User: The target is bacteriophage antitermination protein Q from Salmonella enterica: HTYMNHMLICEYLWLQMHDRLRASRKRITDDMTGNLIALAGIMTWNAGQLMSGKENAEIFAPSYAAQEIGVSDKAWWKSYKKHWKFMYDKCAELDLNALEKLMKKI

The starting binder is a nanobody: QVQLVETGGGLVQAGGSLRLSCATSGFISDIFLSGWYRQAPGKERELVASITVLGTILYADSVKGRFTISRDNAKNTISLEMNSLKPDDTAVYYCNIIYLFGPNRNNWGQGTQVTVSS

Co-folded model of the target and the binder:
């Protein structure tokens, strides 16, 4: 089901983001955690749309993603744009069949 | 709006155990991340343990092997079993749940005090 693939991708993106932030030892505020999870959800939607094969798949542009999660343009350019790029790159690496098997073993 | 109520805190001697519980109001659908944070005096709040909607658990390095997070969806509770407690575990412990969507995605409880005496 599309919903199950959505949750698998979103959880994958969050776990990848968590590992990245922990490795950097940068402190993450409580608000940032919620915002990053929301970004992972939006990126997951984009990935699902692109994977659907639909001729006119509707995806969220970065500026819309910033607006949707409610951060200022300044916060977006300073902090969240790099995290959005990271998540985009992870989706580009994504293999749904392999991810599904990996998440079941966890 | 979701309400979170922590219970189970208290005073315990080093080496002892406590079990914290967090009762959530009303529903469990779309909870993406559940967890426990703590804040010691003069320190910033830090993650202790979290569990995702699909069941993946993450622990802070300082508590691995000593603390266990669990979730009971039927009882709408998130629990933290704390064993081998150290004075450094002294803090206010907060329950947190994060929804993937909606206007109130990030929700916190009021906190429960845990004090570990030497």
């Amino acid at each position: 089901h599309t919903y199950m693939n959505h949750m698998l991708i979103c959880e994958y993106l969050w776990l990848q983001m968590h590992d990245r932030l922990r490795a950097s030892r940068k402190r993450i505020t409580d608000d940032m955690t919620g915002n990053l999870i929301a970004l992972a959800g939006i990126m997951t939607w984009n990935a699902g749309q692109l994977m659907s094969g639909k001729e006119n798949a509707e995806i969220f542009a970065p500026s819309y993603a910033a607006q949707e999660i409610g951060v200022s343009d300044k916060a977006w350019w300073k902090s969240y744009k790099k995290h959005w790029k990271f998540m985009y790159d992870k989706c580009a690496e994504l293999d749904l069949n392999a991810l599904e098997k990996l998440m079941k073993k966890i | 709006q979701v309400q979170l109520v922590e219970t189970g805190g208290g005073l315990v001697q080093a080496g002892g155990s406590l079990r914290l519980s967090c009762a959530t109001s009303g529903f469990i659908s779309d909870i993406f991340l559940s967890g426990w944070y703590r804040q010691a005096p003069g320190k910033e709040r830090e993650l202790v343990a979290s569990i995702t909607v699909l069941g993946t658990i993450l622990y802070a390095d300082s508590v691995k092997g000593r603390f266990t997070i669990s979730r009971d969806n039927a009882k709408n509770t998130i629990s933290l079993e704390m064993n081998s407690l150290k004075p450094d575990d002294t803090a206010v412990y907060y329950c947190n749940i994060i929804y993937l969507f909606g206007p109130n995605r990030n929700n916190w409880g009021q906190g429960t005090q845990v004090t570990v005496s030497s």

Where do they meet?

Advisor: The site is mostly helical. The target offers nonpolar side chains such as Met7, Leu8, Cys10, Trp14, Leu15 and Ile37, with an acidic Glu11 among them. The nanobody's CDR loops cover this patch, while its framework reaches the target's Arg22, Arg27 and Asp30. Numbering is sequential along each chain, with no antibody scheme.

The structures here are predicted, and every binding verdict comes from scoring their interfaces rather than from measurement. Each trial is compared with the parent, the best design up to that point.

User: Trial 1 makes three swaps in the binder: p.Leu54Tyr, p.Leu100Ala and p.Arg105Phe. What happens?

Advisor: The variant is predicted to bind worse, so the parent stays. In the parent, Leu54 in CDR2 rests against the target's Leu8 and Glu11. In CDR3, Leu100 meets the target's Cys10 and Ile37, and Arg105 its Ala38. The variant cannot be placed reliably, so its contacts are unknown, and no single swap can be blamed.

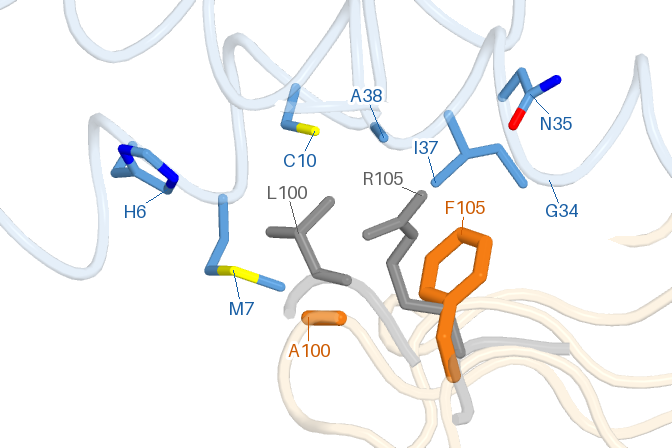
Swaps p.Arg105Phe and p.Leu100Ala, overlaid on the parent's pose near target Cys10, Ile37 and Ala38, with old side chains gray, new ones orange and target residues blue. These views use one predicted model apiece and draw its polar contacts as dashes; the description keeps to bonds found in a majority of the models.

User: What does trial 2 show for p.Thr56Ile?

Advisor: This CDR2 swap is predicted to be harmful and is dropped. Thr56 hydrogen-bonds to the target's Glu11 while touching its Leu15. Isoleucine has a similar branched shape but no hydroxyl, so losing that bond is a likely cause, although the variant gives no dependable pose to check.

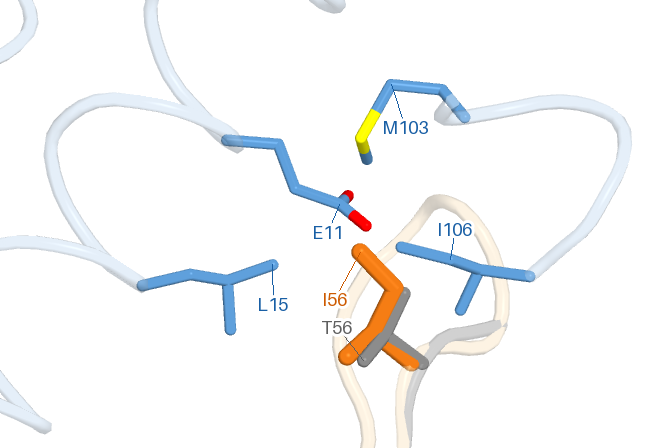
Swap p.Thr56Ile, overlaid on the parent's pose beside target Glu11 and Leu15.

User: Trial 3 is p.Leu100Ile. How does it fare?

Advisor: It scores above the parent and is carried forward. Leucine lies against the target's Cys10 and Ile37, whereas isoleucine lies against Met7 and Cys10. The two are equally large and both hydrophobic, so branching closer to the backbone probably suits the shape of this spot.

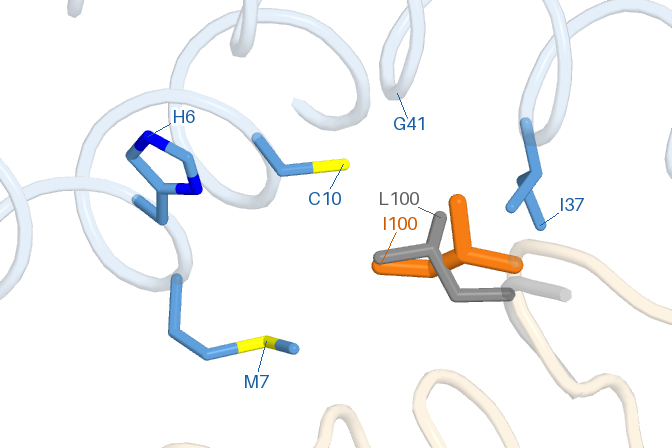
Swap p.Leu100Ile near target Met7, Cys10 and Ile37.

User: And trial 4, with p.Phe32Ile, p.Thr52Ile and p.Leu58Ile?

Advisor: Predicted binding is greatly reduced, and none is kept. Phe32 in CDR1 spans the target's Cys10, Glu11, Trp14 and Ile37. In CDR2, Thr52 hydrogen-bonds to the target's Glu11, and Leu58 covers its Leu15 and His18. The variant's placement is uncertain. Losing the broad ring or the hydroxyl could each be costly, but this trial cannot separate the three swaps.

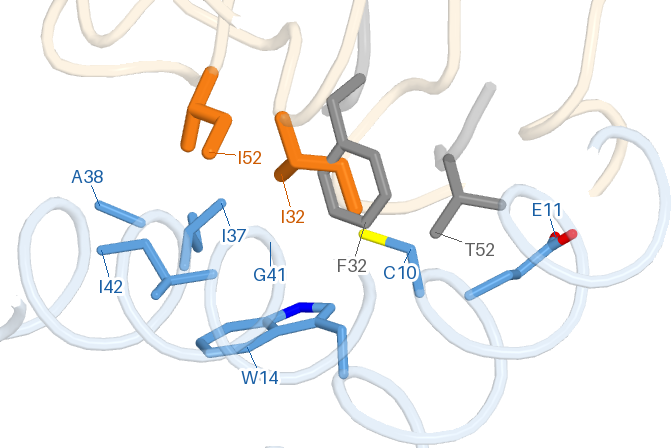
Swaps p.Phe32Ile and p.Thr52Ile near target Cys10, Glu11, Trp14 and Ile37.

User: What about p.Arg105Phe alone, in trial 5?

Advisor: It underperforms badly in silico, leaving the parent in place. In this parent, Arg105 touches the target's Ala38 and hydrogen-bonds to the backbone at its Gly34 and Ile69. A phenyl ring cannot donate such bonds, which may be why no convincing pose emerges.

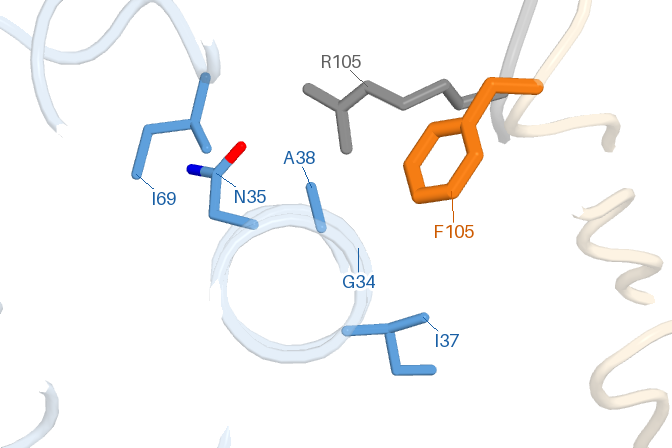
Swap p.Arg105Phe, overlaid on the parent's pose near target Gly34, Ala38 and Ile69.

User: Trial 6 brings p.Ile98His. What is the result?

Advisor: The swap is predicted to be helpful and joins the parent. At this CDR3 position, histidine keeps isoleucine's contact with the target's Ile37 and adds Thr33. Nearby, the binder's Ile100 gains the target's Ile37, Phe101 gains Ala38, and Arg105 hydrogen-bonds to Asn35. A polar ring may suit this partly polar surface, or help the whole loop settle.

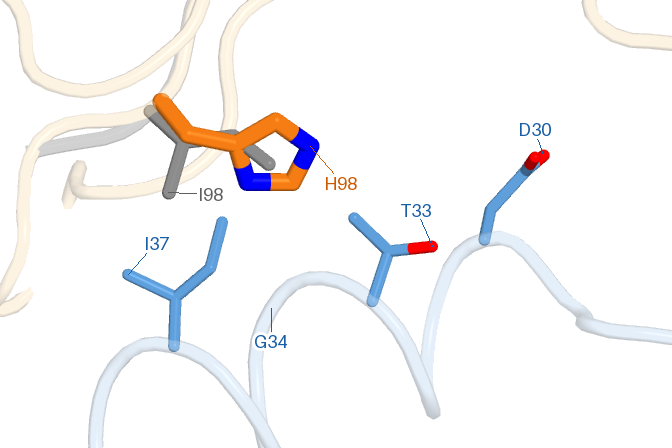
Swap p.Ile98His near target Thr33, Gly34 and Ile37.

User: How does trial 7 go, with p.Leu54Met, p.Ile100Ser and p.Phe101Leu?

Advisor: The variant scores far below the parent and is set aside. Three hydrophobic contacts are altered at once: Leu54 against the target's Leu8 and Glu11, Ile100 against its Met7 and Ile37, and Phe101 against its Ala38, Gly41 and Ile42. Less nonpolar surface in CDR3 is a plausible cause, but there is no trustworthy pose to confirm it.

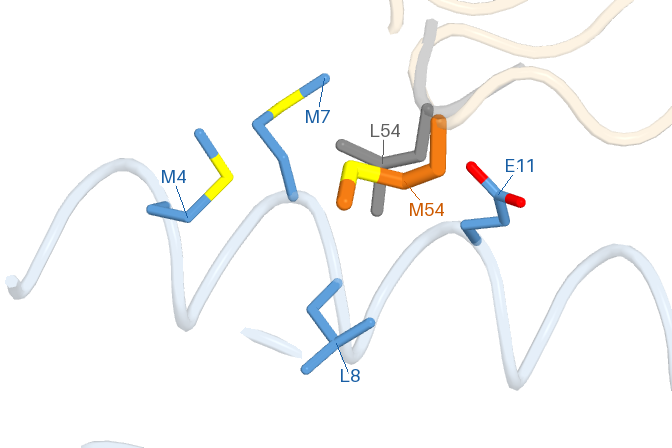
Swap p.Leu54Met near target Met7, Leu8 and Glu11.

User: And p.Leu54Ile in trial 8?

Advisor: It is predicted to bind much worse, so leucine stays. Besides touching the target's Leu8 and Glu11, Leu54 hydrogen-bonds to Glu11 through its backbone. In this parent, isoleucine's branch near the backbone might disturb that bond, though the variant's position is too uncertain to tell.

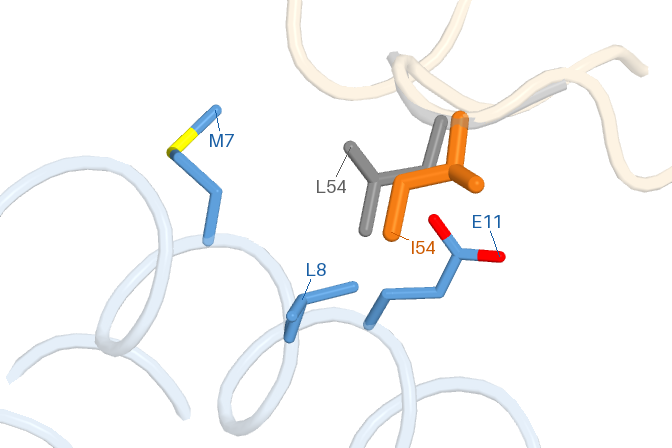
Swap p.Leu54Ile beside target Met7, Leu8 and Glu11.

User: Trial 9 combines p.Leu54Gly, p.Leu58Gly and p.Arg105Gln. What comes of it?

Advisor: Together they are predicted to be very harmful and are discarded. Gly54 keeps the backbone bond to the target's Glu11 but loses leucine's packing. Gly58 only grazes the target's His18, and Gln105 replaces arginine's hydrogen bonds with no lasting contact.

The nanobody also shifts. Its Tyr37 gains the target's Asp30 and Thr33, but its Glu44 loses a salt bridge to Arg27 and its Thr56 the bond to Glu11. The backbone bond at position 54 seems unable to make up for so many losses.

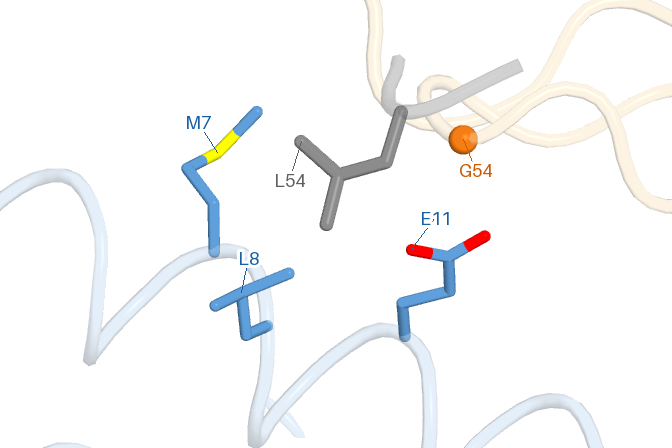
Swap p.Leu54Gly near target Met7, Leu8 and Glu11.

User: What does trial 10 give, with p.Ile57Lys, p.Tyr99Phe and p.Asn104Arg?

Advisor: Predicted binding is improved, and all three enter the parent. Position 57 in CDR2 has no stable contact either way, and position 99 in CDR3 only brushes the target's Ile37. Arg104 reaches the backbone of the target's Ile69 with a hydrogen bond that the shorter asparagine lacks, while the binder's Phe101 loses its contact with Ala38. The new bond may contribute, but its effect is not isolated.

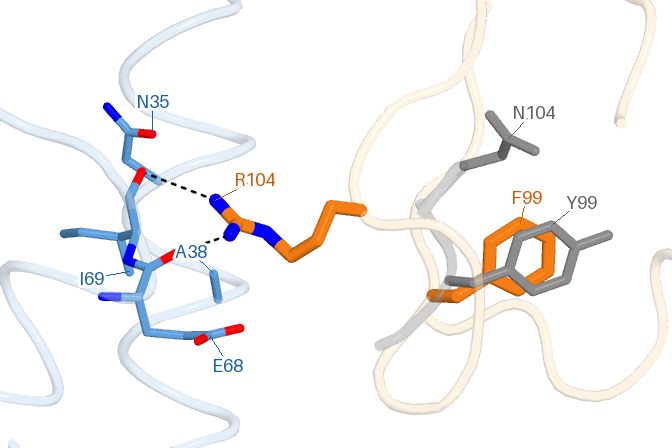
Swaps p.Asn104Arg and p.Tyr99Phe near target Asn35, Ala38, Glu68 and Ile69, with the old binder overlaid on the new pose.

User: Trial 11 makes p.Leu54Ile in this parent. What happens?

Advisor: It scores well below the parent and is not kept. Isoleucine still touches the target's Leu8 and Glu11, but gives up leucine's contact with Met103 and the backbone bond to Glu11. Those losses may matter in this setting.

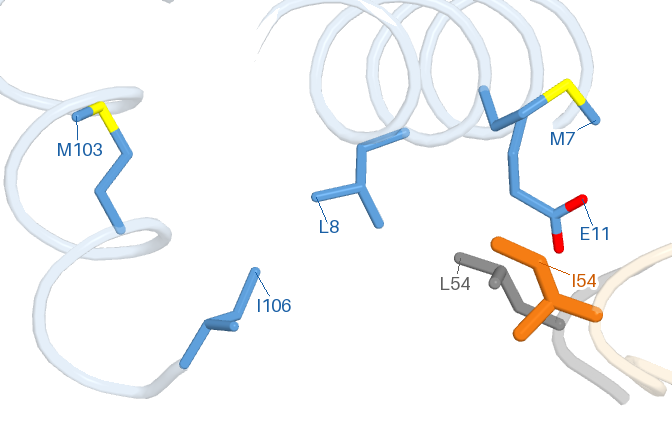
Swap p.Leu54Ile near target Leu8, Glu11 and Met103.

User: And trial 12, with p.Phe32Arg, p.Leu54Trp and p.Phe101Trp?

Advisor: This set underperforms heavily in silico, so the parent stands. It puts a charge where Phe32 covers the target's Cys10, Glu11, Trp14 and Ile37. It also adds bulk where Leu54 meets the target's Leu8 and Phe101 its Met7. Crowding or a buried charge could be responsible, but no reliable complex is predicted.

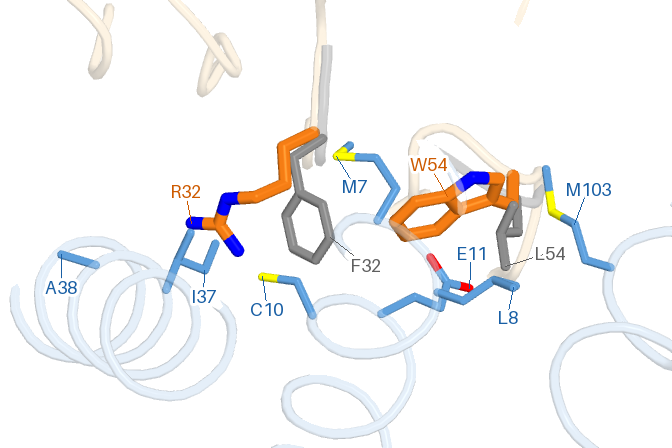
Swaps p.Leu54Trp and p.Phe32Arg, overlaid on the parent's pose near target Leu8, Cys10, Glu11 and Ile37.

User: How about p.Phe32Gln, p.Leu54Ile and p.Ile100Leu in trial 13?

Advisor: The variant is predicted to bind far worse and is dropped, with its pose unresolved. Glutamine replaces the ring beside the target's Trp14, and the other swaps reshape contacts with its Leu8 and Cys10. Since p.Leu54Ile alone is already costly in this parent, little can be concluded about the other two.

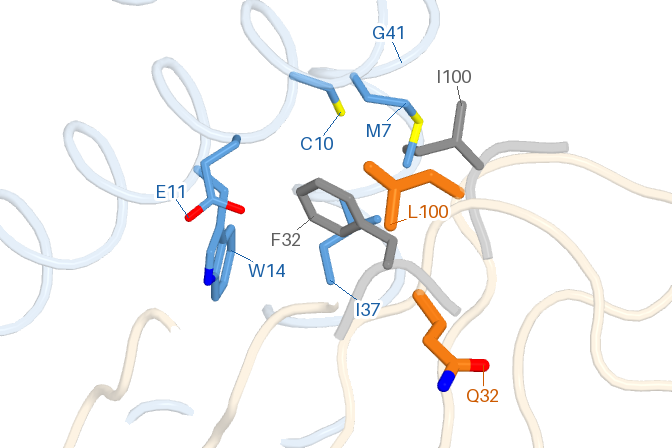
Swaps p.Ile100Leu and p.Phe32Gln, overlaid on the parent's pose near target Met7, Cys10, Trp14 and Ile37.

User: What is the outcome of p.Phe101Arg in trial 14?

Advisor: Predicted binding is sharply reduced, and phenylalanine remains. Its ring leans on the target's Met7, whereas arginine finds no consistent partner. A charged side chain probably suits this nonpolar surface poorly.

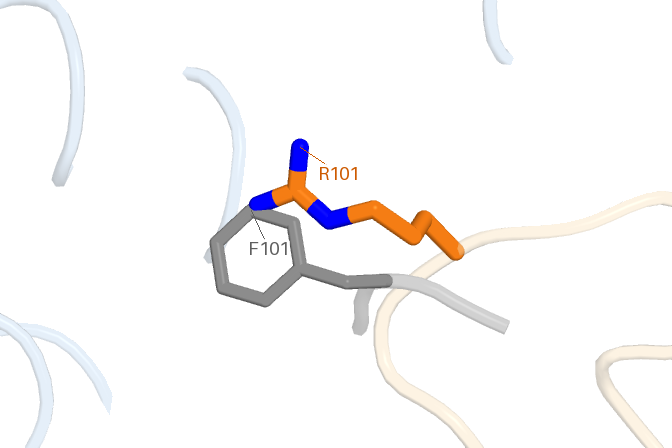
Swap p.Phe101Arg, with the old binder overlaid on the new pose and no target residue close enough to draw.

User: Trial 15 has p.Ile28Thr, p.Leu54Ile and p.Phe99Pro. How does it do?

Advisor: It outperforms the parent in silico, and all three are carried forward. Position 28 in CDR1 makes no steady contact before or after, and Pro99, like phenylalanine, only skims the target's Ile37. Ile54 touches the target's Leu8 and Glu11, again losing Met103 and the backbone bond.

Elsewhere, the binder's Tyr37 gains the target's Thr33, Ile100 gains His6, and Arg104 gains Asp31. Its Phe32 loses the target's Ile37, and His98 loses Thr33. Because p.Leu54Ile alone scores far below this same parent, one or both companion swaps must change the balance. Proline may reshape CDR3, but the contacts do not settle this.

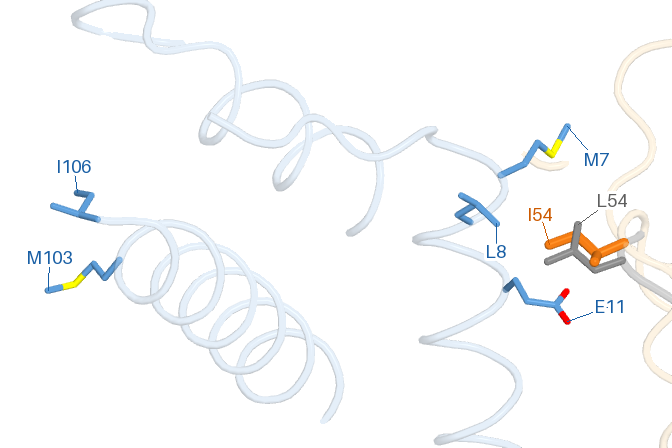
Swap p.Leu54Ile beside target Met7, Leu8, Glu11 and Met103.

User: And p.Ile100Leu in trial 16?

Advisor: That swap is predicted to be strongly harmful, so isoleucine stays. Ile100 touches the target's His6, Met7 and Cys10, while leucine keeps only Cys10. The binder's Phe32 and His98 regain the target's Ile37 and Thr33, but its Arg45 loses a salt bridge to Asp30 and its Phe101 loses His6. As in trial 3, isoleucine's shape appears to fit better.

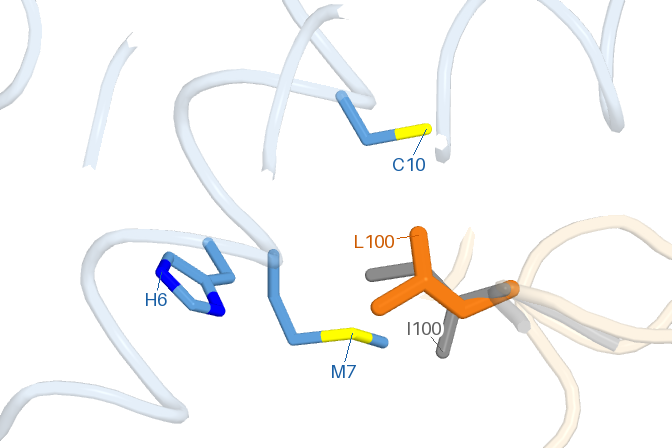
Swap p.Ile100Leu near target His6, Met7 and Cys10.

User: Which design is best overall?

Advisor: The one from trial 15, which has a confidently modelled interface and is predicted to bind far better than the start. It carries p.Ile28Thr, p.Leu54Ile, p.Ile57Lys, p.Ile98His, p.Tyr99Pro, p.Leu100Ile and p.Asn104Arg.

Its sequence is: QVQLVETGGGLVQAGGSLRLSCATSGFTSDIFLSGWYRQAPGKERELVASITVIGTKLYADSVKGRFTISRDNAKNTISLEMNSLKPDDTAVYYCNIHPIFGPRRNNWGQGTQVTVSS

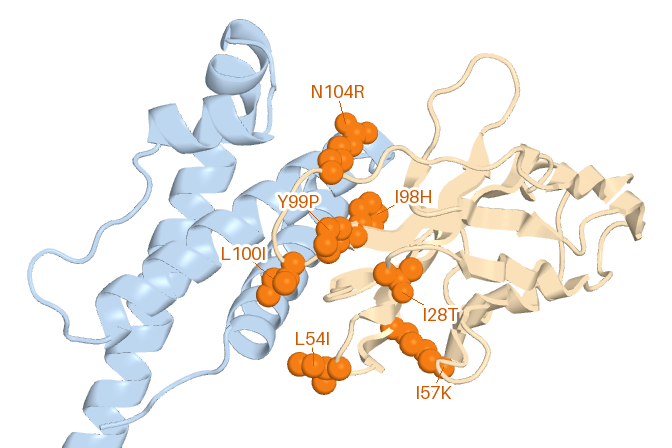
The whole final complex, with the target pale blue, the binder pale orange and side chains that differ from the start as orange spheres.

User: So what does this target want from a binder?

Advisor: The predictions favor well-fitted hydrophobic side chains over its helices: Ile100 against the target's His6, Met7 and Cys10, and Phe101 against its His6, Gly41 and Trp45. His98 is preferred to isoleucine beside the target's Ile37. Phe32 and Leu58 cover the target's Trp14 and Leu15 respectively, though both are swapped only in groups.

They also favor polar partners in specific places. The hydroxyls of Thr52 and Thr56 bond to the target's Glu11, while Arg45, Glu46, Asp61 and Arg104 form salt bridges with its Asp30, Arg27, Arg22 and Asp31, respectively.

The predictions argue against isoleucine at binder position 56, leucine at 100, arginine at 101 and phenylalanine at 105. At position 54, beside the target's Leu8, they favor a branched aliphatic side chain, with isoleucine coming out ahead only in the company of Thr28 and Pro99.